The target is an outer membrane protein with a beta-barrel domain from Thermovibrio guaymasensis, possibly represented here by a single domain: MLAIPIAVIPLCQTLKAFPLEELKFFKEKPSITMDIKNPDKIGLPTGNEESYGISYSVENMPVIPDIRVKYVHLHSSGKKTLDRDFSYADLNFKSGTELHSKITGDNIKLTFYYQPLDRFNYDFINLELGANLLFIDYKLENTFEYKGGYSKETDTLSTMIPSLHLKVSLNPTYYLKLSIKGALPIGNKTDREFECEAEYFLNPQLYLFSSYNYSYTKAHDINGFDFKTTSRGVSFGLGLLW

The starting design is a helical minibinder of 73 residues: MASWFKLLKRIKKAQRKYAESGGDIDDFLEDADPDLADQLEKAIDALAKGKGDEQEQAYEMFDQFVQKLEAAQ

Structure prediction before any mutation:
């Protein structure tokens, strides 16, 4: 099993160091709905979705809470025909205009958490409690095609959304970890998330995983836009522990 | 027997507590009885073979290591 070429740190050496570090890589083809308003409300056309990301965490450090950083890159596109006259920012478009949308997202989530059950000596359950800061950065490229021409509009929506963090994990055997994770909204902007995950360990330092992911985010008055995004899908990836 | 995640986490927590009590993990390993050093070597060899039975054997040996480390404070 140590013949896996991506194992960088010898097992003996990592067993002498006390911070536990984790690196995860994942990819998903989510189903996404994004509704915007500026000034008129519209659901952006979607259907061609792809996302990938990376997550890093460190725990068991003196004094400081446990920390997780997750980066997700999202691409979504689609097209539809407007069924009514429609205003977008300072522009007006007639019914029958074809809208092509391209959404690019670069989102970072910081999680600060504690694991209060760690002080008890039992093997099968892990609990994380804490808070998230979700930094959203969406780039919207909307092309409106009509008789005699087209208009292309590029807009950036950036904001930060706090939430509460909860994760419960079961560790039923040496090769398996199962978890449910949630983010609960706490302010005017909404970040509500749910994740079920299964991790299959090939050895103590390498695992494959799959997860079902749901998210709902909502923000008001961001660069002239109100927006809400719903995403759901299944992710696959691998993780490294040391 | 729990996951590899929980065992590694337990080992690292025990190492931190040992260091915080003034212990030196290198001295613990050097001063360890021959059974402990032998157990760690066997655990590493068992993991290299990659079979389910050998992974369980390695798990038990690392579990014994962490119990001894926890007992040393």
């Amino acid at each position: 099993m140590l013949a896996i070429p991506i194992a960088v740190i010898p097992l003996c050496q990592t067993l002498k160091a006390f911070p536990l570090e984790e690196l995860k890589f994942f990819k998903e083809k989510p189903s996404i709905t994004m509704d915007i308003k500026n000034p008129d409300k519209i659901g952006l056309p979607t259907g061609n979705e792809e996302s990938y990301g990376i997550s890093y965490s460190v725990e068991n450090m003196p004094v400081i809470p446990d920390i997780r950083v997750k980066y997700v890159h999202l691409h979504s596109s689609g097209k539809k025909t407007l069924d009514r006259d429609f205003s977008y920012a300072d522009l007006n478009f007639k019914s029958g205009t074809e809208l092509h949308s391209k959404i690019t997202g670069d989102n970072i989530k910081l999680t600060f958490y504690y694991q209060p059950l760690d002080r008890f000596n039992y093997d099968f359950i892990n609990l994380e409690l804490g808070a998230n800061l979700l930094f959203i950065d969406y780039k919207l490229e909307n092309t409106f095609e009509y008789k005699g021409g087209y208009s292309k509009e590029t807009d950036t929506l950036s904001t930060m959304i706090p939430s509460l963090h909860l994760k419960v994990s079961l560790n039923p055997t040496y090769y398996l970890k199962l978890s449910i994770k949630g983010a609960l909204p706490i302010g005017n902007k909404t970040d509500r998330e749910f994740e079920c995950e299964a991790e299959y360990f090939l050895n103590p330092q390498l695992y494959l995983f799959s997860s079902y992911n749901y998210s709902y985010t909502k923000a008001h008055d961001i660069n002239g836009f109100d927006f809400k995004t719903t995403s759901r899908g299944v992710s696959f990836g691998l993780g490294l522990l040391w | 027997m729990a996951s590899w995640f929980k065992l590694l986490k337990r080992i690292k927590k025990a190492q931190r507590k040992y260091a915080e009590s003034g212990g030196d993990i290198d001295d613990f390993l050097e001063d360890a009885d021959p059974d402990l050093a032998d157990q760690l070597e066997k655990a590493i060899d068992a993991l290299a073979k990659g079979k389910g039975d050998e992974q369980e054997q390695a798990y038990e040996m690392f579990d014994q290591f962490v119990q001894k480390l926890e007992a040393a404070q």

The site combines a target helix bearing L11, L15 and K16, nonpolar side chains such as L20, F201 and L241, the acids E59 and D118, and a loop carrying Y174. The binder meets it mainly through its N-terminus and first helix. All structures and binding changes described here are computed predictions, not observations. Each step mutates the working design, the best so far, and is compared with it. Mutated positions always belong to the binder.

The first step combines A to R at position 2, K to V at position 13, I to V at position 44 and L to F at position 47, and is predicted to be highly detrimental to binding. The binder's R2 loses the packing that alanine made on the target's D123 and F124, while V13 gives up a hydrogen bond to the backbone of target D118. New contacts from positions 44 and 47 around the target's N203 apparently do not compensate. The starting design is retained.

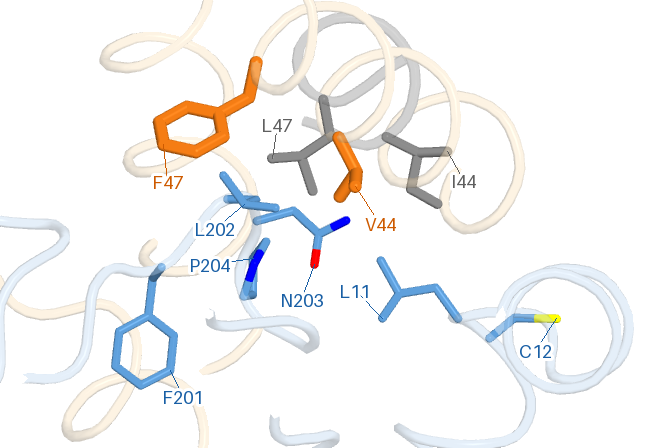
L to F at position 47 and I to V at position 44 near target L202, N203 and P204, with old side chains gray, new ones orange and target residues blue. The close-ups each come from a single predicted structure, whose polar contacts are dashed; the text follows the consensus of the predictions, so the two can differ.

With F to R at position 5 and I to L at position 44, predicted binding falls far behind the working design. The phenylalanine lay against the target's L20, K177, F201 and L241. Arginine forms salt bridges with target E22 and E199, but leaves L20 and F201 and brings its positive charge close to K177. Lost nonpolar packing and repulsion plausibly outweigh both the ion pairs and the new contacts of binder L44 with target V8 and L11.

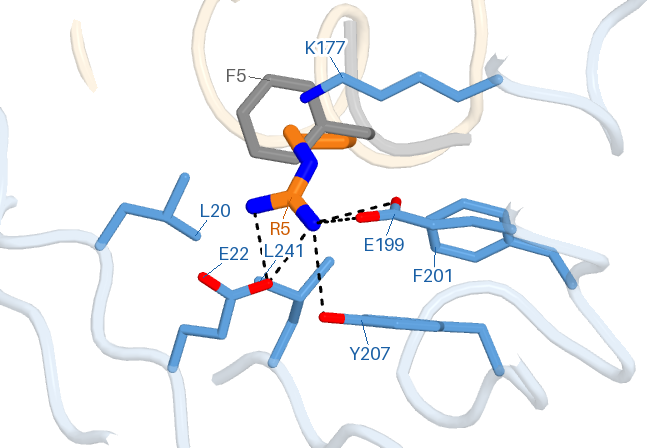
F to R at position 5, among target L20, E22, K177, E199 and F201.

Mutating K to W at position 12 and E to V at position 56 yields a binder expected to grip much less firmly. The lysine hydrogen-bonded to the backbone of target T14, A17 and P19 and to the T14 side chain. Tryptophan packs on the target's P19, L20 and W242 but makes none of those bonds. Since position 56 still touches target Y174, the lost lysine network is the likelier cause.

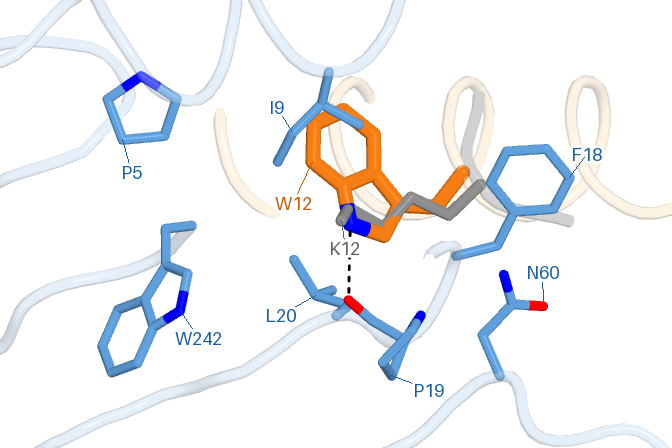
K to W at position 12, beside target F18, P19, L20 and W242.

Applied together, D to E at position 26 and Q to R at position 55 are predicted to harm binding severely. Glutamate keeps the charge of aspartate yet loses its salt bridge to target K16, suggesting that reach matters here. Arginine preserves the glutamine's hydrogen bond to the backbone of target L202 but no longer rests on Y174.

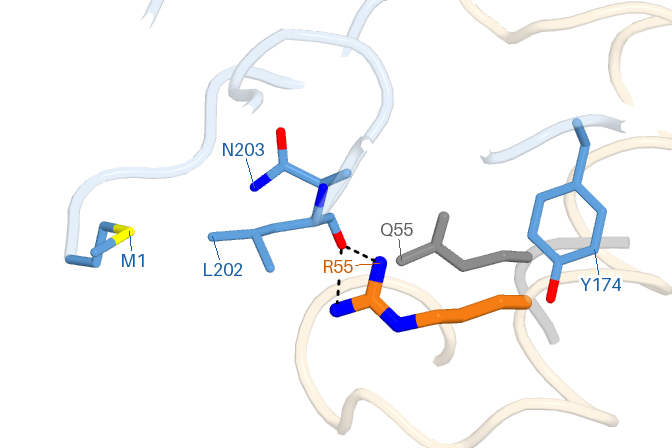
Q to R at position 55, near target Y174 and L202.

Modelled binding by the variant with S to Q at position 3 and G to S at position 50 trails that of the working design. The serine at position 3 hydrogen-bonded to target N171, and its backbone paired with target T173. Glutamine packs more widely but makes neither bond, and binder A2 loses its backbone bond to target Y174. The larger residue may disturb the N-terminus, whereas position 50 hardly meets the target in either form.

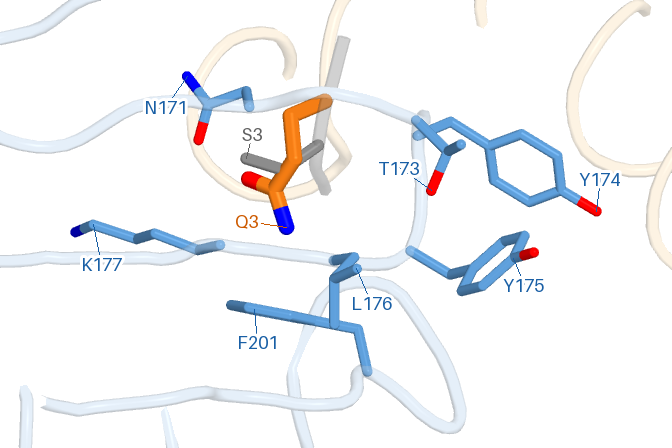
S to Q at position 3, beside target N171, T173 and Y174.

Changing L to G at position 8 and K to R at position 9 gives a far weaker predicted grip. No reliable bound arrangement emerges, so only the old contacts offer clues. The leucine lay on target L241, and the lysine paired with target E59 and D118. Glycine removes a side chain and tends to destabilize helices, but its effect cannot be separated from that of arginine.

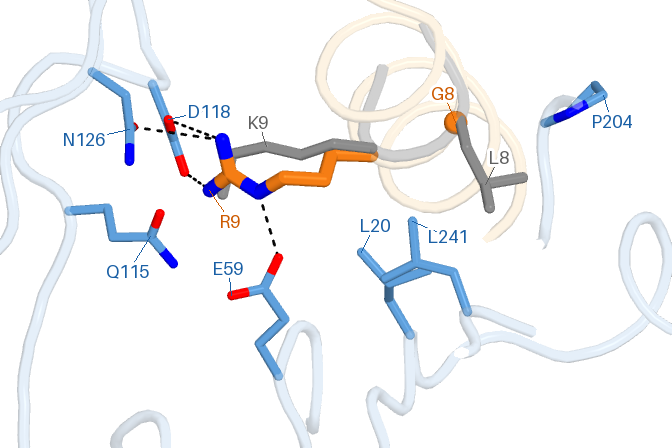
L to G at position 8 and K to R at position 9, with target L20, E59, D118 and L241.

The pairing of K to L at position 9 with Q to N at position 15 is predicted to benefit binding. Leucine keeps the packing on target L20 while surrendering the lysine's salt bridges and its hydrogen bond to target Q115. The binder's K13 now pairs with target D118 instead. The shorter asparagine keeps a hydrogen bond to the backbone of target L15 and adds one to that of A17. Leucine may avoid the cost of stripping water from a charge, although either mutation could be responsible. Both enter the working design, in which binder I44 now lies against the target helix.

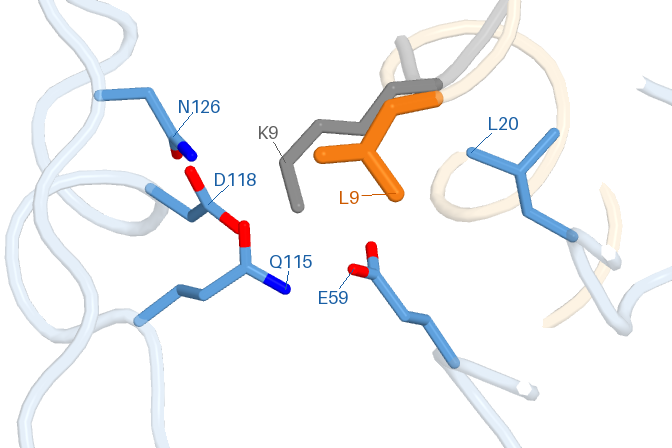
K to L at position 9, near target L20, E59, Q115 and D118.

Predicted binding drops well below this new working design with A to E at position 2, L to K at position 8, I to L at position 44 and E to F at position 56. The binder's E2 sits beside the acidic target D123 and loses its backbone bond to Y174. K8 hydrogen-bonds to the backbone of target L241 but places a charge in largely nonpolar surroundings. Binder L44 loses target C12 and L15, and F56 leaves target Y174. Any of these could contribute.

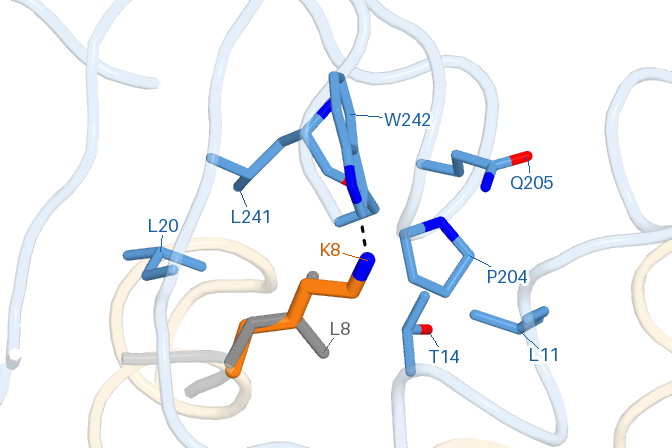
L to K at position 8, among target L20, P204 and L241.

Substituting W to T at position 4 and E to F at position 56 yields a binder computed to hold far less firmly, with no dependable placement on the target. The tryptophan spanned the target's Y174, F201, N203 and P204, a surface threonine is probably too small to cover. The glutamate also touched Y174, so both mutations affect this region.

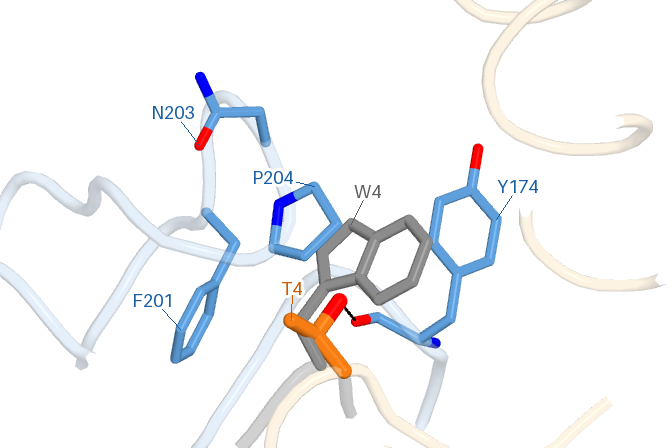
W to T at position 4, with target Y174, F201, N203 and P204.

Introducing R to I at position 16 and I to F at position 44 is predicted to be strongly detrimental, and again the complex cannot be modelled with confidence. The arginine hydrogen-bonded to target N60 and the backbone of M61, which an isoleucine side chain cannot do. Phenylalanine may also be too bulky where I44 met the target's L11, C12 and L15.

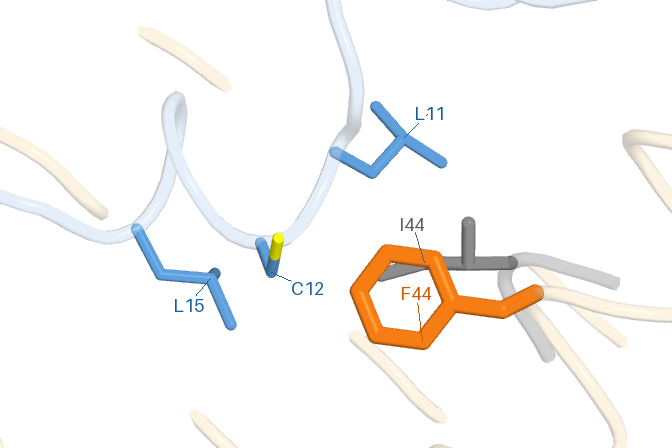
I to F at position 44, facing target L11, C12 and L15.

The next variant carries I to V at position 25, I to R at position 44, E to D at position 56 and F to M at position 62, and its expected binding lags far behind. Valine only grazes target K16, and arginine retains only L11 of the target helix. Binder D56 gains a hydrogen bond to target Y174 and M62 reaches target P204, yet the N-terminus loses its backbone pairing with target T173 and Y174. These losses seem to dominate.

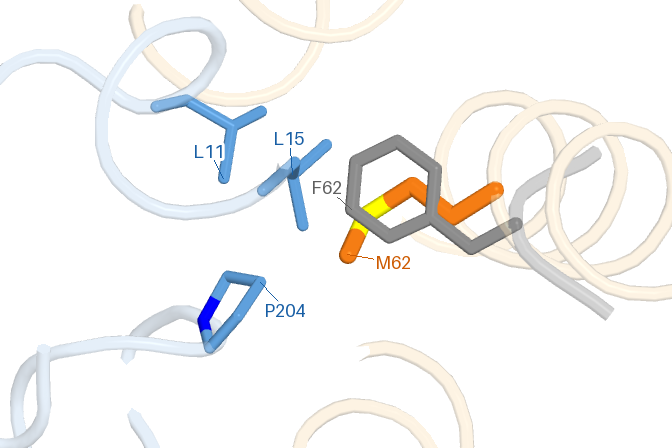
F to M at position 62, near target L11, L15 and P204.

Together, A to F at position 2, L to R at position 8, L to E at position 9 and K to D at position 12 produce a much looser predicted grip. No trustworthy structure is available to explain it. Chemically, both leucines that packed on the target become charged, and aspartate cannot donate the lysine's hydrogen bonds to the target backbone.

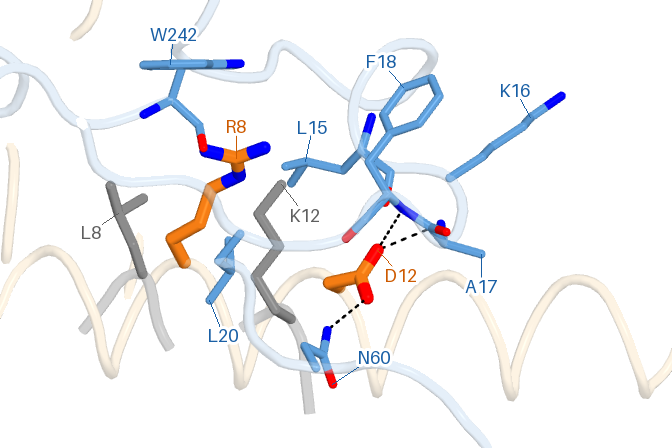
K to D at position 12 and L to R at position 8, near target A17, F18 and L20.

In this binder, K to E at position 6 with F to Q at position 62 is predicted to impair binding. The lysine formed a salt bridge with target D118 and hydrogen-bonded to the backbone of Y122 and I125. Glutamate loses these and sets like charge beside D118, probably a poor exchange. Glutamine also gives up the phenylalanine's contact with target L11.

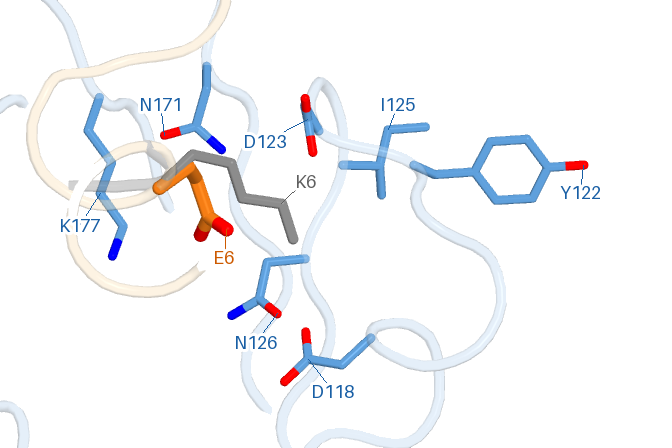
K to E at position 6, near target D118, Y122 and I125.

Computed binding with A to S at position 2, F to Y at position 5, K to R at position 13 and A to E at position 48 surpasses that of the working design. Serine preserves the alanine's contacts and adds hydrogen bonds to the backbone of target D123 and N171. Tyrosine leaves target F201 but stays on L20, K177 and L241, and hydrogen-bonds to E59 and Q115. Arginine maintains the salt bridge to target D118, while glutamate merely brushes target L11. The added hydroxyl groups are a plausible explanation, though neither is tested alone. All four mutations are carried forward.

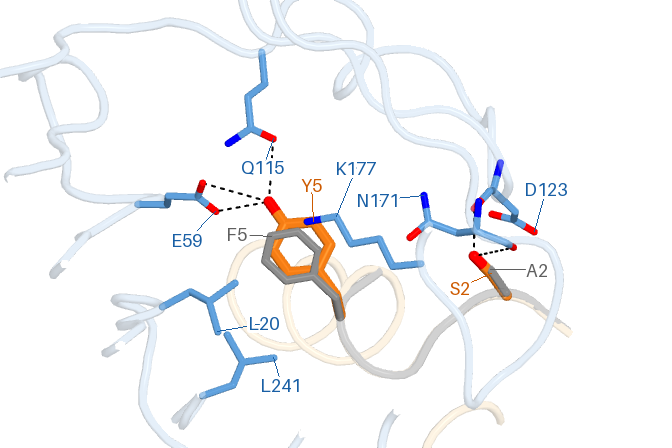
F to Y at position 5 and A to S at position 2, with target E59, Q115, D123 and N171.

Combining W to Y at position 4, Y to G at position 5, L to K at position 9 and Q to E at position 55 yields a binder predicted to grip far less firmly. Binder Y4 covers the same target residues as tryptophan but lacks the backbone bond to Y174. Glycine forfeits nearly all the contacts of the ring at position 5, and E55 loses the hydrogen bond to the backbone of target L202. The restored lysine forms salt bridges with target E59, D66 and D118, apparently without offsetting these losses.

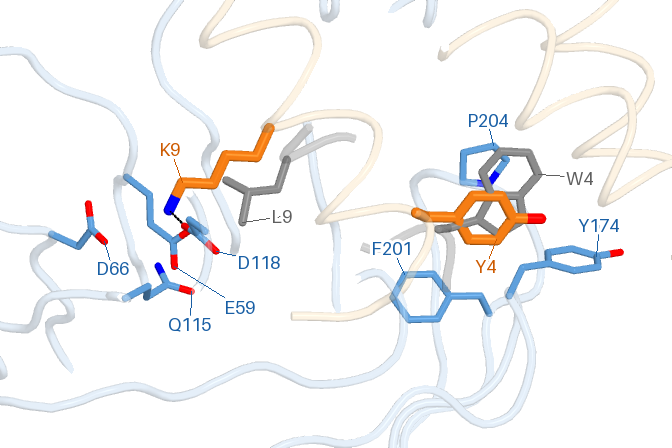
W to Y at position 4 and L to K at position 9, with target E59, D66, D118 and Y174.

The best design overall, predicted to bind better than the start and modelled with a confident interface, carries S2, Y5, L9, R13, N15 and E48: MSSWYKLLLRIKRANRKYAESGGDIDDFLEDADPDLADQLEKAIDALEKGKGDEQEQAYEMFDQFVQKLEAAQ

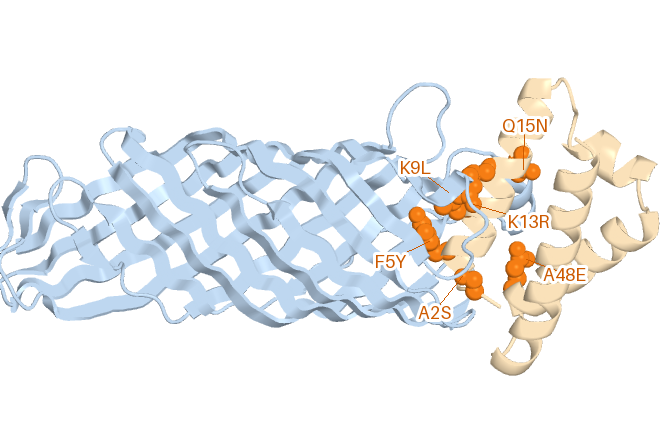
The final complex, with the target pale blue, the binder pale orange and side chains that differ from the start as orange spheres.

Because mutations are always tested in combination, the preferences at single positions remain inferences. The predictions favor small residues at binder positions 2 and 3, especially serine, allowing backbone pairing with target T173 and Y174. They favor tryptophan at position 4 and an aromatic ring at position 5, best seen as tyrosine reaching target E59 and Q115. Leucines at positions 8 and 9 cover the target's L241 and L20, while I44 and F62 meet the target helix.

Around this nonpolar core, the favored binder has basic residues at positions 6 and 13 near target D118, D26 opposite target K16, and K12, N15, R16 and Q55 hydrogen-bonding to the target backbone. The predictions argue against bulk at positions 2 and 3, charge or glycine at positions 5 and 8, an acid at position 6, and trading packing or backbone hydrogen bonds for extra salt bridges.